The target is the uncharacterized N-acetyltransferase OB1458 from Oceanobacillus iheyensis.

Target sequence: MENVKVENLLINYKTLEKFKRFREYGNQELTMMEDLENNIIENDSKSPFYGIYFGNNLIARMSLYEVSKQYDYYFEPSQDYLTLWKLEVLPDYQNKGYGEVLVNFAKSFELPIKTNPRINSHGFWEKMGFIKAHYEMERDLGENPLIWLPEGVKEKDMKS

Starting minibinder sequence: SERFTLDRGLNVVERLAERQRELPGGEEFVRRARRELDSLRELSRRMSEEDKERGAREILRFARRAQRRPARAERYVERAIAAIQEILSQ

The two are predicted to dock like this:
């Protein structure tokens, strides 16, 4: 219903400059910097970065990484899934539904989703239908996983 | 409550390497990585607690990247191993 558009963001210096306004500037942008420095352009050319512009300002962003079935330790049956990382909406634009727009865009791929958000954002993710996955130190590496389960998918059973 | 130690980190790196076995060149990569990791386990016994903590942090940094981008795990396994080797070289 909203005319808000989620855009796939180009891997370039302009996008990096836009990212500097976000509180969580760092490791995700390091991957982009590595690609730029090595002048590596993947054949599919699709950036993992997505965002919402208001005018010329990037006001919200996230990344989506598709993870192949062979690496799936979260979902049953094992399948391709998305890792959603570094979702952030700039302060002046928070509580206006932009975060929900980004998450709904991620859901539109119709794959299970894993995310590792900050602890104090759990209410938002719960509202969006995410649940806590069982934590495993060597899998989750100190980052508590939340998962979203589309129809026919459940959390993989833990074996001790 | 669980602590991410250097020993746990080395086990994580080995598991990440093992995931690459089925890829082209994966058998050789896994064999090489395991040899290096076995050496690092032995050498790590002489590391100070401060150096072990540094090593654990470096492994965590690269392992998290590998978990988010498993197709690039070989690169991050190599970087994790190299980071510990650098600490050992002082």
């Amino acid at each position: 219903m909203e005319n808000v558009k989620v855009e796939n963001l180009l891997i370039n210096y302009k996008t990096l400059e836009k990212f500097k306004r976000f509180r969580e500037y760092g490791n995700q942008e390091l991957t982009m910097m590595e690609d730029l420095e090595n002048n590596i352009i993947e054949n599919d050319s699709k950036s993992p970065f997505y965002g919402i512009y208001f005018g010329n300002n990037l006001i919200a962003r996230m990344s989506l990484y598709e993870v192949s079935k062979q690496y799936d330790y979260y979902f049953e049956p094992s399948q391709d899934y998305l890792t959603l990382w570094k979702l952030e909406v700039l302060p002046d634009y928070q509580n206006k539904g932009y975060g929900e727009v980004l998450v709904n865009f991620a859901k539109s791929f119709e794959l299970p989703i894993k995310t590792n958000p900050r602890i104090n954002s759990h209410g938002f993710w719960e509202k969006m239908g995410f649940i806590k996955a069982h934590y495993e130190m060597e899998r989750d590496l100190g980052e508590n996983p939340l998962i979203w389960l589309p129809e026919g998918v459940k959390e993989k059973d833990m074996k001790s | 409550s669980e602590r991410f130690t250097l020993d746990r980190g080395l086990n994580v790196v080995e598991r990440l390497a093992e995931r690459q076995r089925e890829l082209p060149g994966g058998e050789e990569f896994v064999r090489r990585a395991r040899r290096e990791l076995d050496s690092l386990r032995e050498l790590s016994r002489r590391m100070s607690e401060e150096d072990k903590e540094r090593g654990a942090r470096e492994i965590l940094r690269f392992a998290r990247r590998a978990q988010r981008r498993p197709a690039r795990a070989e690169r991050y396994v190599e970087r994790a191993i190299a980071a510990i080797q650098e600490i050992l070289s002082q």

All structures and binding changes are computed predictions for each variant, not measurements.

The first design carries R75K in the binder's fourth helix, where the arginine only grazes target N38. Predicted binding shows essentially no change from the starting sequence, which remains the current lead. Lysine grazes the same residue, and exchanging one long, positive side chain for another probably matters little at so marginal a contact.

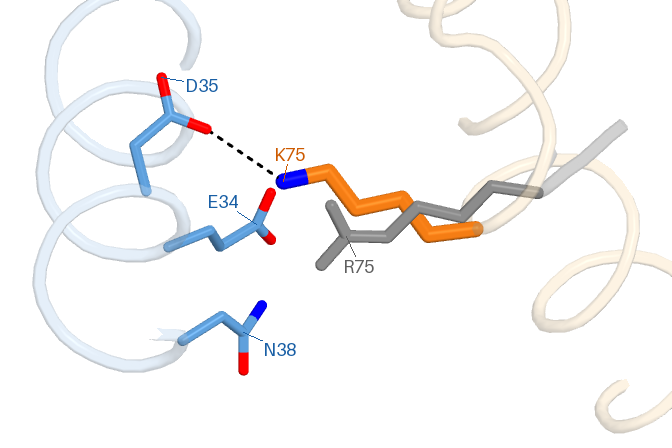
R75K near target E34, D35 and N38, with the old side chain gray, the new one orange and target residues blue. The close-ups each come from a single predicted structure, whose polar contacts are dashed; the text follows the consensus of the predictions, so the two can differ.

R68A replaces a third-helix arginine that lies against target T83 and W85 and forms a salt bridge with target E143. This variant's engagement with the target is predicted to intensify, and it becomes the current lead. Alanine still touches W85, and its backbone hydrogen-bonds to T83. Binder R61, F62 and R65 gain contacts with target N27, L30 and D35, respectively. A smaller side chain may let the helix seat better, outweighing the salt bridges lost here and at binder R72.

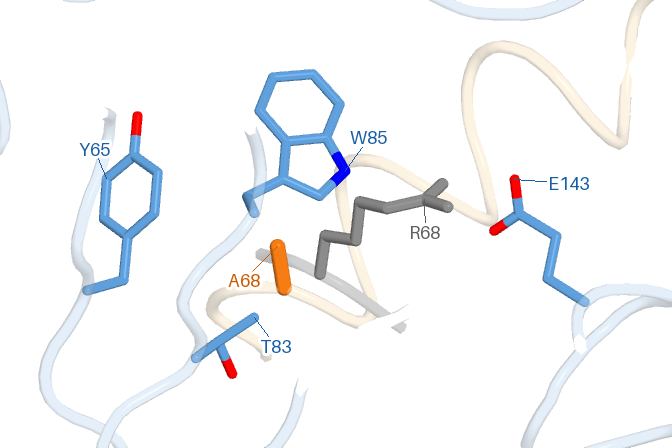
R68A beside target Y65, T83, W85 and E143.

R65E reverses the charge of a third-helix residue that contacts target L30, D35, Y65 and W85, with a salt bridge to D35 and a hydrogen bond to Y65. The replacement is expected to weaken the complex greatly. The binder cannot be placed reliably, so its new contacts are unknown, but repulsion between glutamate and target D35 is a plausible cause.

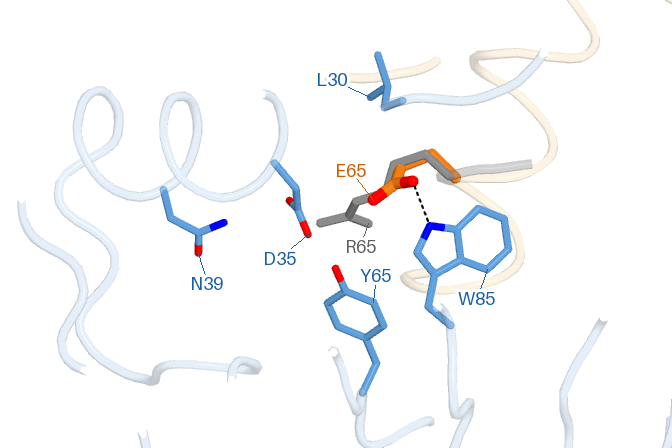
R65E with target L30, D35, N39, Y65 and W85.

A68G removes the methyl group from the alanine that touches target W85 and bonds through its backbone to target T83. The prediction is a large regression from the current lead. Glycine keeps neither interaction and merely brushes target Y65, E66 and V67. The methyl probably supplies useful packing, and glycine may also loosen the end of the helix.

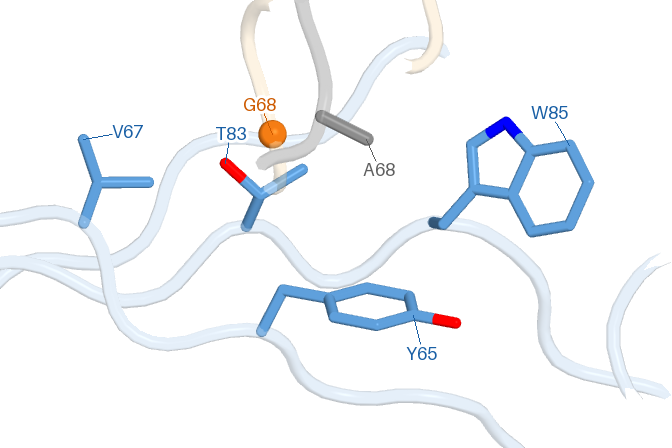
A68G near target Y65, V67, T83 and W85.

R64Y alters a third-helix arginine that rests on target L141, pairs with target E143 and hydrogen-bonds to the target backbone at Q28 and L141. The variant's modelled engagement fades sharply, and no dependable bound arrangement emerges. A rigid, neutral ring presumably cannot reproduce the arginine's charge and multiple hydrogen bonds.

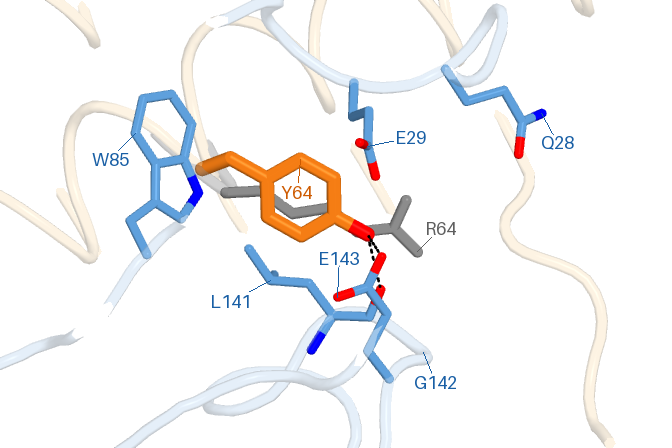
R64Y among target Q28, E29, W85, L141, G142 and E143.

The next design combines F4E near the N-terminus, F62Y in the third helix and R79N in the fourth. The phenylalanines touch target L141 and L30, respectively, and the arginine hydrogen-bonds to target N38. Together, the replacements are expected to weaken the complex. Binder Y62 retains its contact, but E4 and N79 find no stable partner, and binder R64 loses its hold on target L141. Lost hydrophobic packing and hydrogen bonding could both contribute, and no single replacement can be blamed.

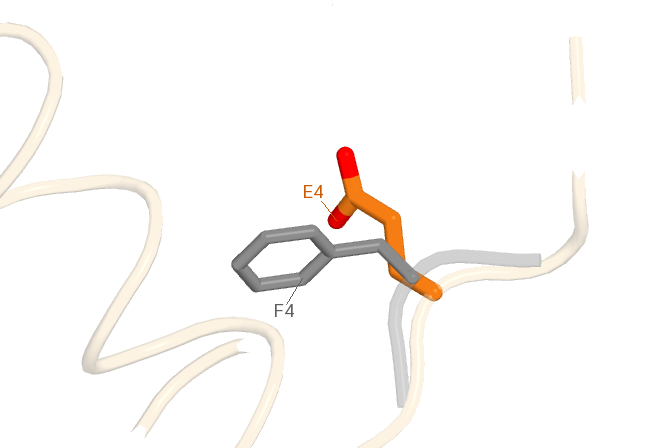
F4E, with the old binder laid onto the new pose and no target residue close enough to draw.

L60R puts a charge in place of a third-helix leucine that contacts target L141. Computed binding is about level with the current lead, which is retained. The arginine still touches L141, bonds to its backbone and forms a salt bridge with target E143. Meanwhile, binder R61 and R64 lose contacts in the target's N27–Q28 loop segment, so gains and losses may cancel.

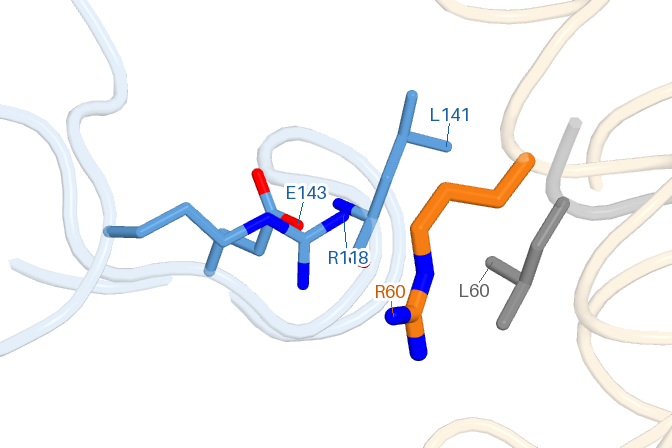
L60R near target R118, L141 and E143.

A68R, R69N and R79E are made together. Beforehand, binder A68 meets target T83 and W85, the binder's loop residue R69 pairs with target D44 and touches target Y65, and binder R79 bonds to target N38. Predicted engagement falls steeply. R68 and N69 keep the aromatic contacts, but the bonds to T83, D44 and N38 disappear. Renewed bulk at position 68 and lost polar interactions are both plausible causes that this design cannot separate.

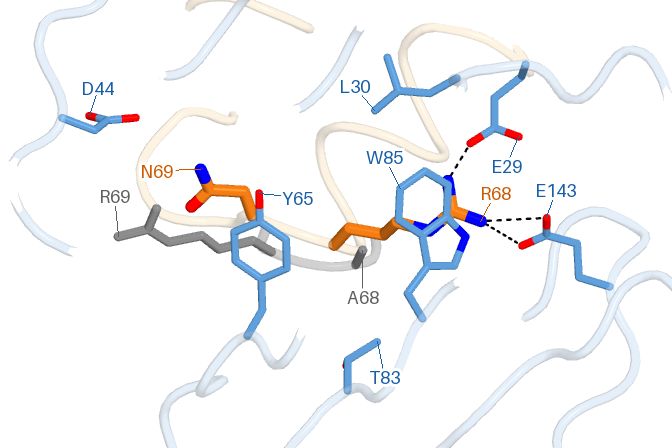
A68R and R69N with target residues including D44, Y65, T83 and W85.

Another design joins R8H in the first helix with F62Y and A63G in the third. The arginine lightly touches target M137 and E138, the phenylalanine rests on target L30, and the alanine grazes target L141. The set is expected to strengthen the complex, and all three replacements enter the current lead. Histidine sits more firmly against M137 and E138, the other two positions keep their contacts, and binder Q67 gains a hydrogen bond to the backbone of target R139. Closer packing along this target helix may explain the gain, although no replacement is tested alone.

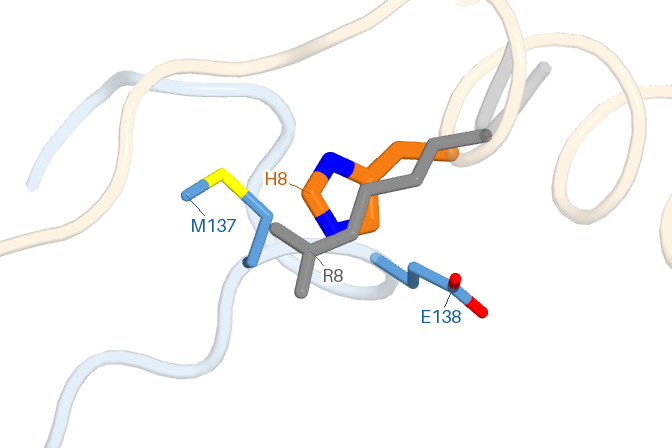
R8H beside target M137 and E138.

R61S shortens a third-helix arginine that runs along target Q28, E29 and L30, bonds to the E29 backbone and pairs with target E34. The computed result is a major step back from the current lead. Serine makes no lasting contact, and binder Y62 and R65 also lose interactions. The arginine's reach and charge probably help hold this stretch of helix in place.

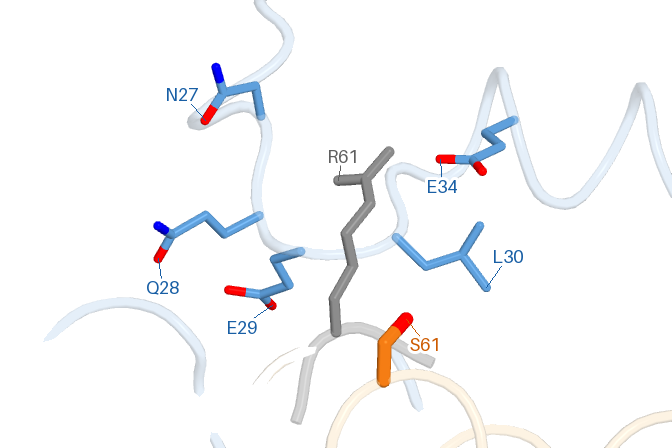
R61S with target N27, Q28, E29, L30 and E34.

R65E is now made in the updated lead, where the arginine still pairs with target D35 and contacts target L30, Y65 and W85. Engagement is again predicted to fade severely, with no reliable placement of the binder. The same result in two backgrounds supports the inference that this acidic site disfavors a negative charge.

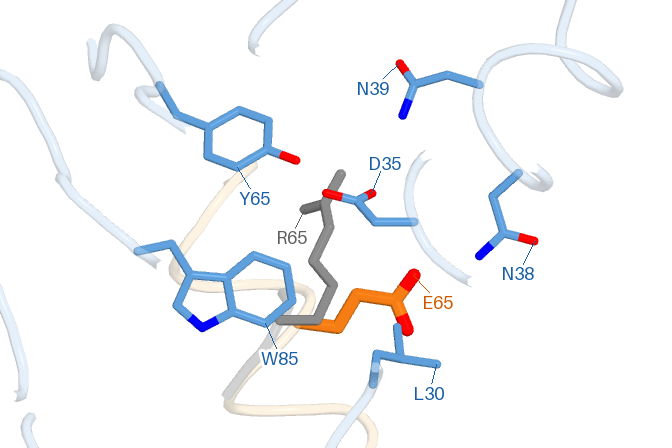
R65E with target L30, D35, N38, N39, Y65 and W85.

P70V changes the loop after the binder's third helix, where proline nestles against target V67 and Y71. It is expected to weaken the complex substantially. Valine keeps only the Y71 contact, and binder R65 separates from target Y65. Proline's constrained ring may set a turn that positions neighboring residues, which hydrophobicity alone would not do.

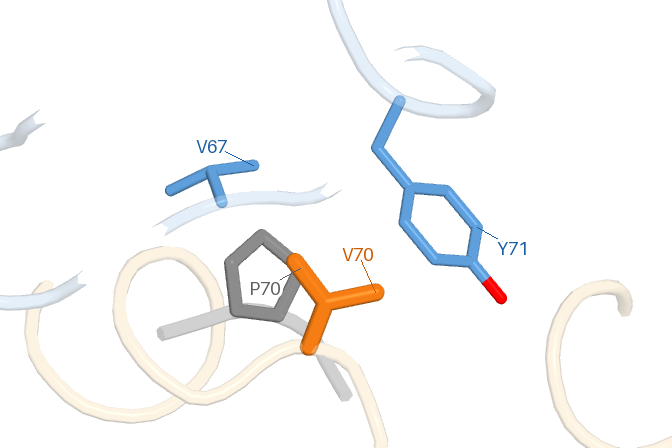
P70V beside target V67 and Y71.

V12A trims a first-helix valine that touches target E138 and L141. Predicted binding improves, and this design becomes the current lead. Alanine retains only E138, but binder N11 now also meets that residue, while binder R15 pairs with target E136 and lies against target R139. Less bulk may allow these neighbors to approach the target.

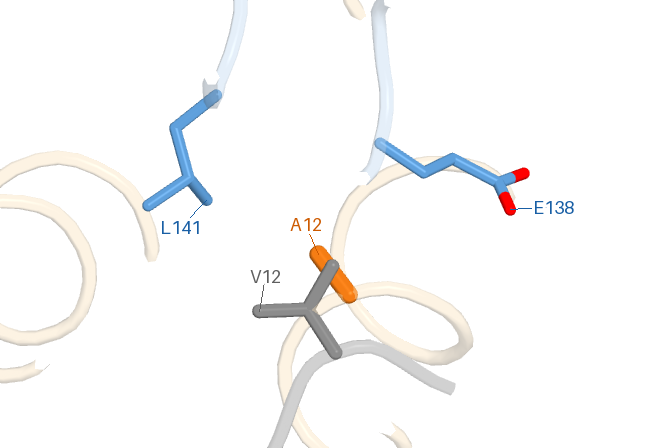
V12A beside target E138 and L141.

R72W replaces a binder loop arginine that forms a salt bridge with target D44. The variant's computed engagement drops markedly. Tryptophan lies against target N38 instead, and binder R61 and R64 lose their salt bridges to target E34 and E29. A bulky, neutral ring probably suits this acidic patch poorly and shifts the wider interface.

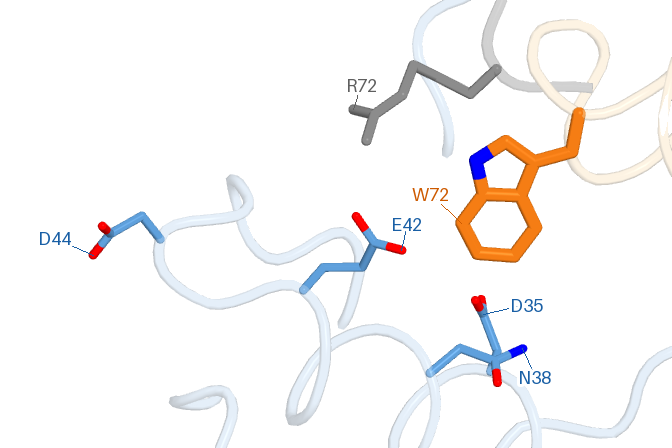
R72W near target D35, N38, E42 and D44.

Y62M exchanges the ring resting on target L30 for a flexible side chain. The complex is expected to be much weaker. Methionine holds no consistent contact, binder Y76 also leaves L30, and binder A68 loses its bond to target T83. Since both phenylalanine and tyrosine can maintain the L30 contact, a broad aromatic surface appears to be what matters.

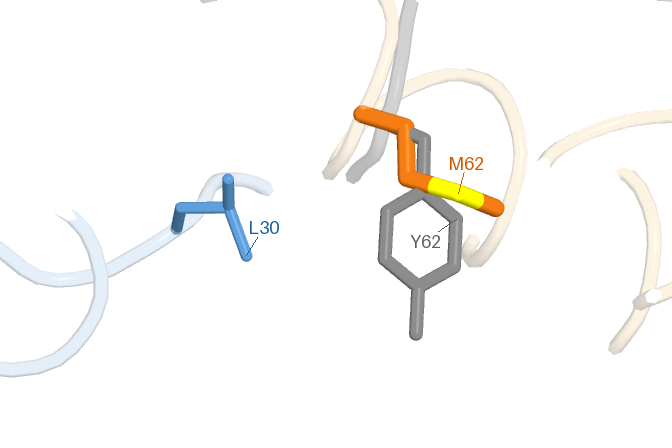
Y62M beside target L30.

R64G removes a side chain that now pairs with target E29 and E143, touches target L141 and bonds to its backbone. Modelled binding falls far below that of the current lead. Glycine only skims target W85, and the bond from binder A68 to target T83 is lost. Together with R64Y, this suggests a need for a long, positive side chain between the two target loops.

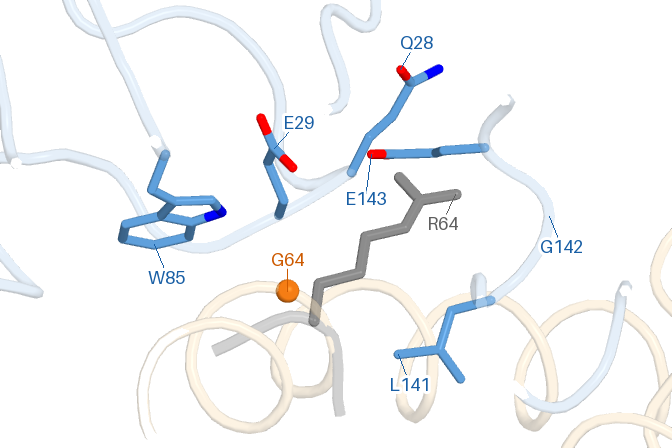
R64G among target Q28, E29, W85, L141, G142 and E143.

A71S adds a hydroxyl to a binder loop alanine that contacts target Y71. It is expected to leave the complex essentially unchanged and is not carried forward. Serine makes the same contact, suggesting that the hydroxyl is accommodated but adds little.

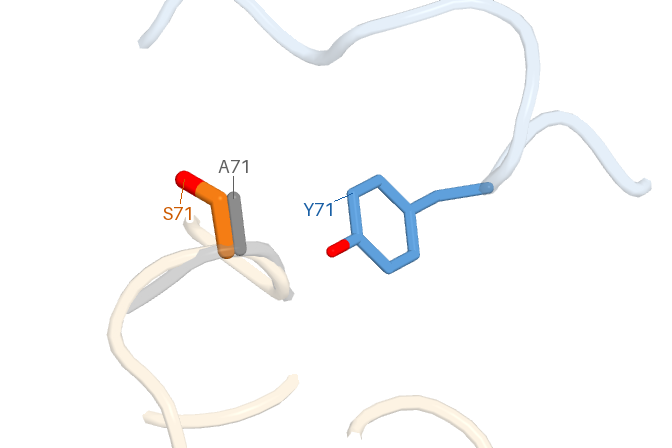
A71S beside target Y71.

The best design overall carries R8H, V12A, F62Y, A63G and R68A. It is predicted to bind far better than the starting sequence, and its interface is modelled with confidence.

Final sequence: SERFTLDHGLNAVERLAERQRELPGGEEFVRRARRELDSLRELSRRMSEEDKERGAREILRYGRRAQARPARAERYVERAIAAIQEILSQ

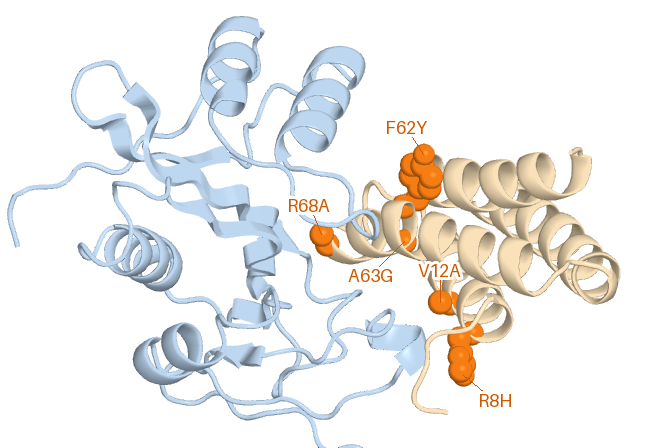
The final complex, with the target pale blue, the binder pale orange and side chains that differ from the start as orange spheres.

The predictions favor a binder whose third helix presents arginines to the target's acidic surface: R61 to target E34, R64 to target E29 and E143, and R65 to target D35. In the following loop, binder R72 extends this pattern to target D44. Around these charges, the preferred binder residues are an aromatic at 62 against target L30, alanine at 68 against target W85, and proline at 70 against target V67 and Y71. Along target E136–L141, alanine is favored over valine at binder position 12. Support for binder F4, H8, G63 and R79 comes only from combined replacements.

The changes predicted to cost most are removing or reversing the charges at binder positions 61, 64, 65 and 72, losing the ring at 62 or 70, and reducing position 68 to glycine. Arginine at 68 is also disfavored, and adding one at 60 brings no clear gain, so positive charge appears useful only where it fits without displacing neighboring contacts.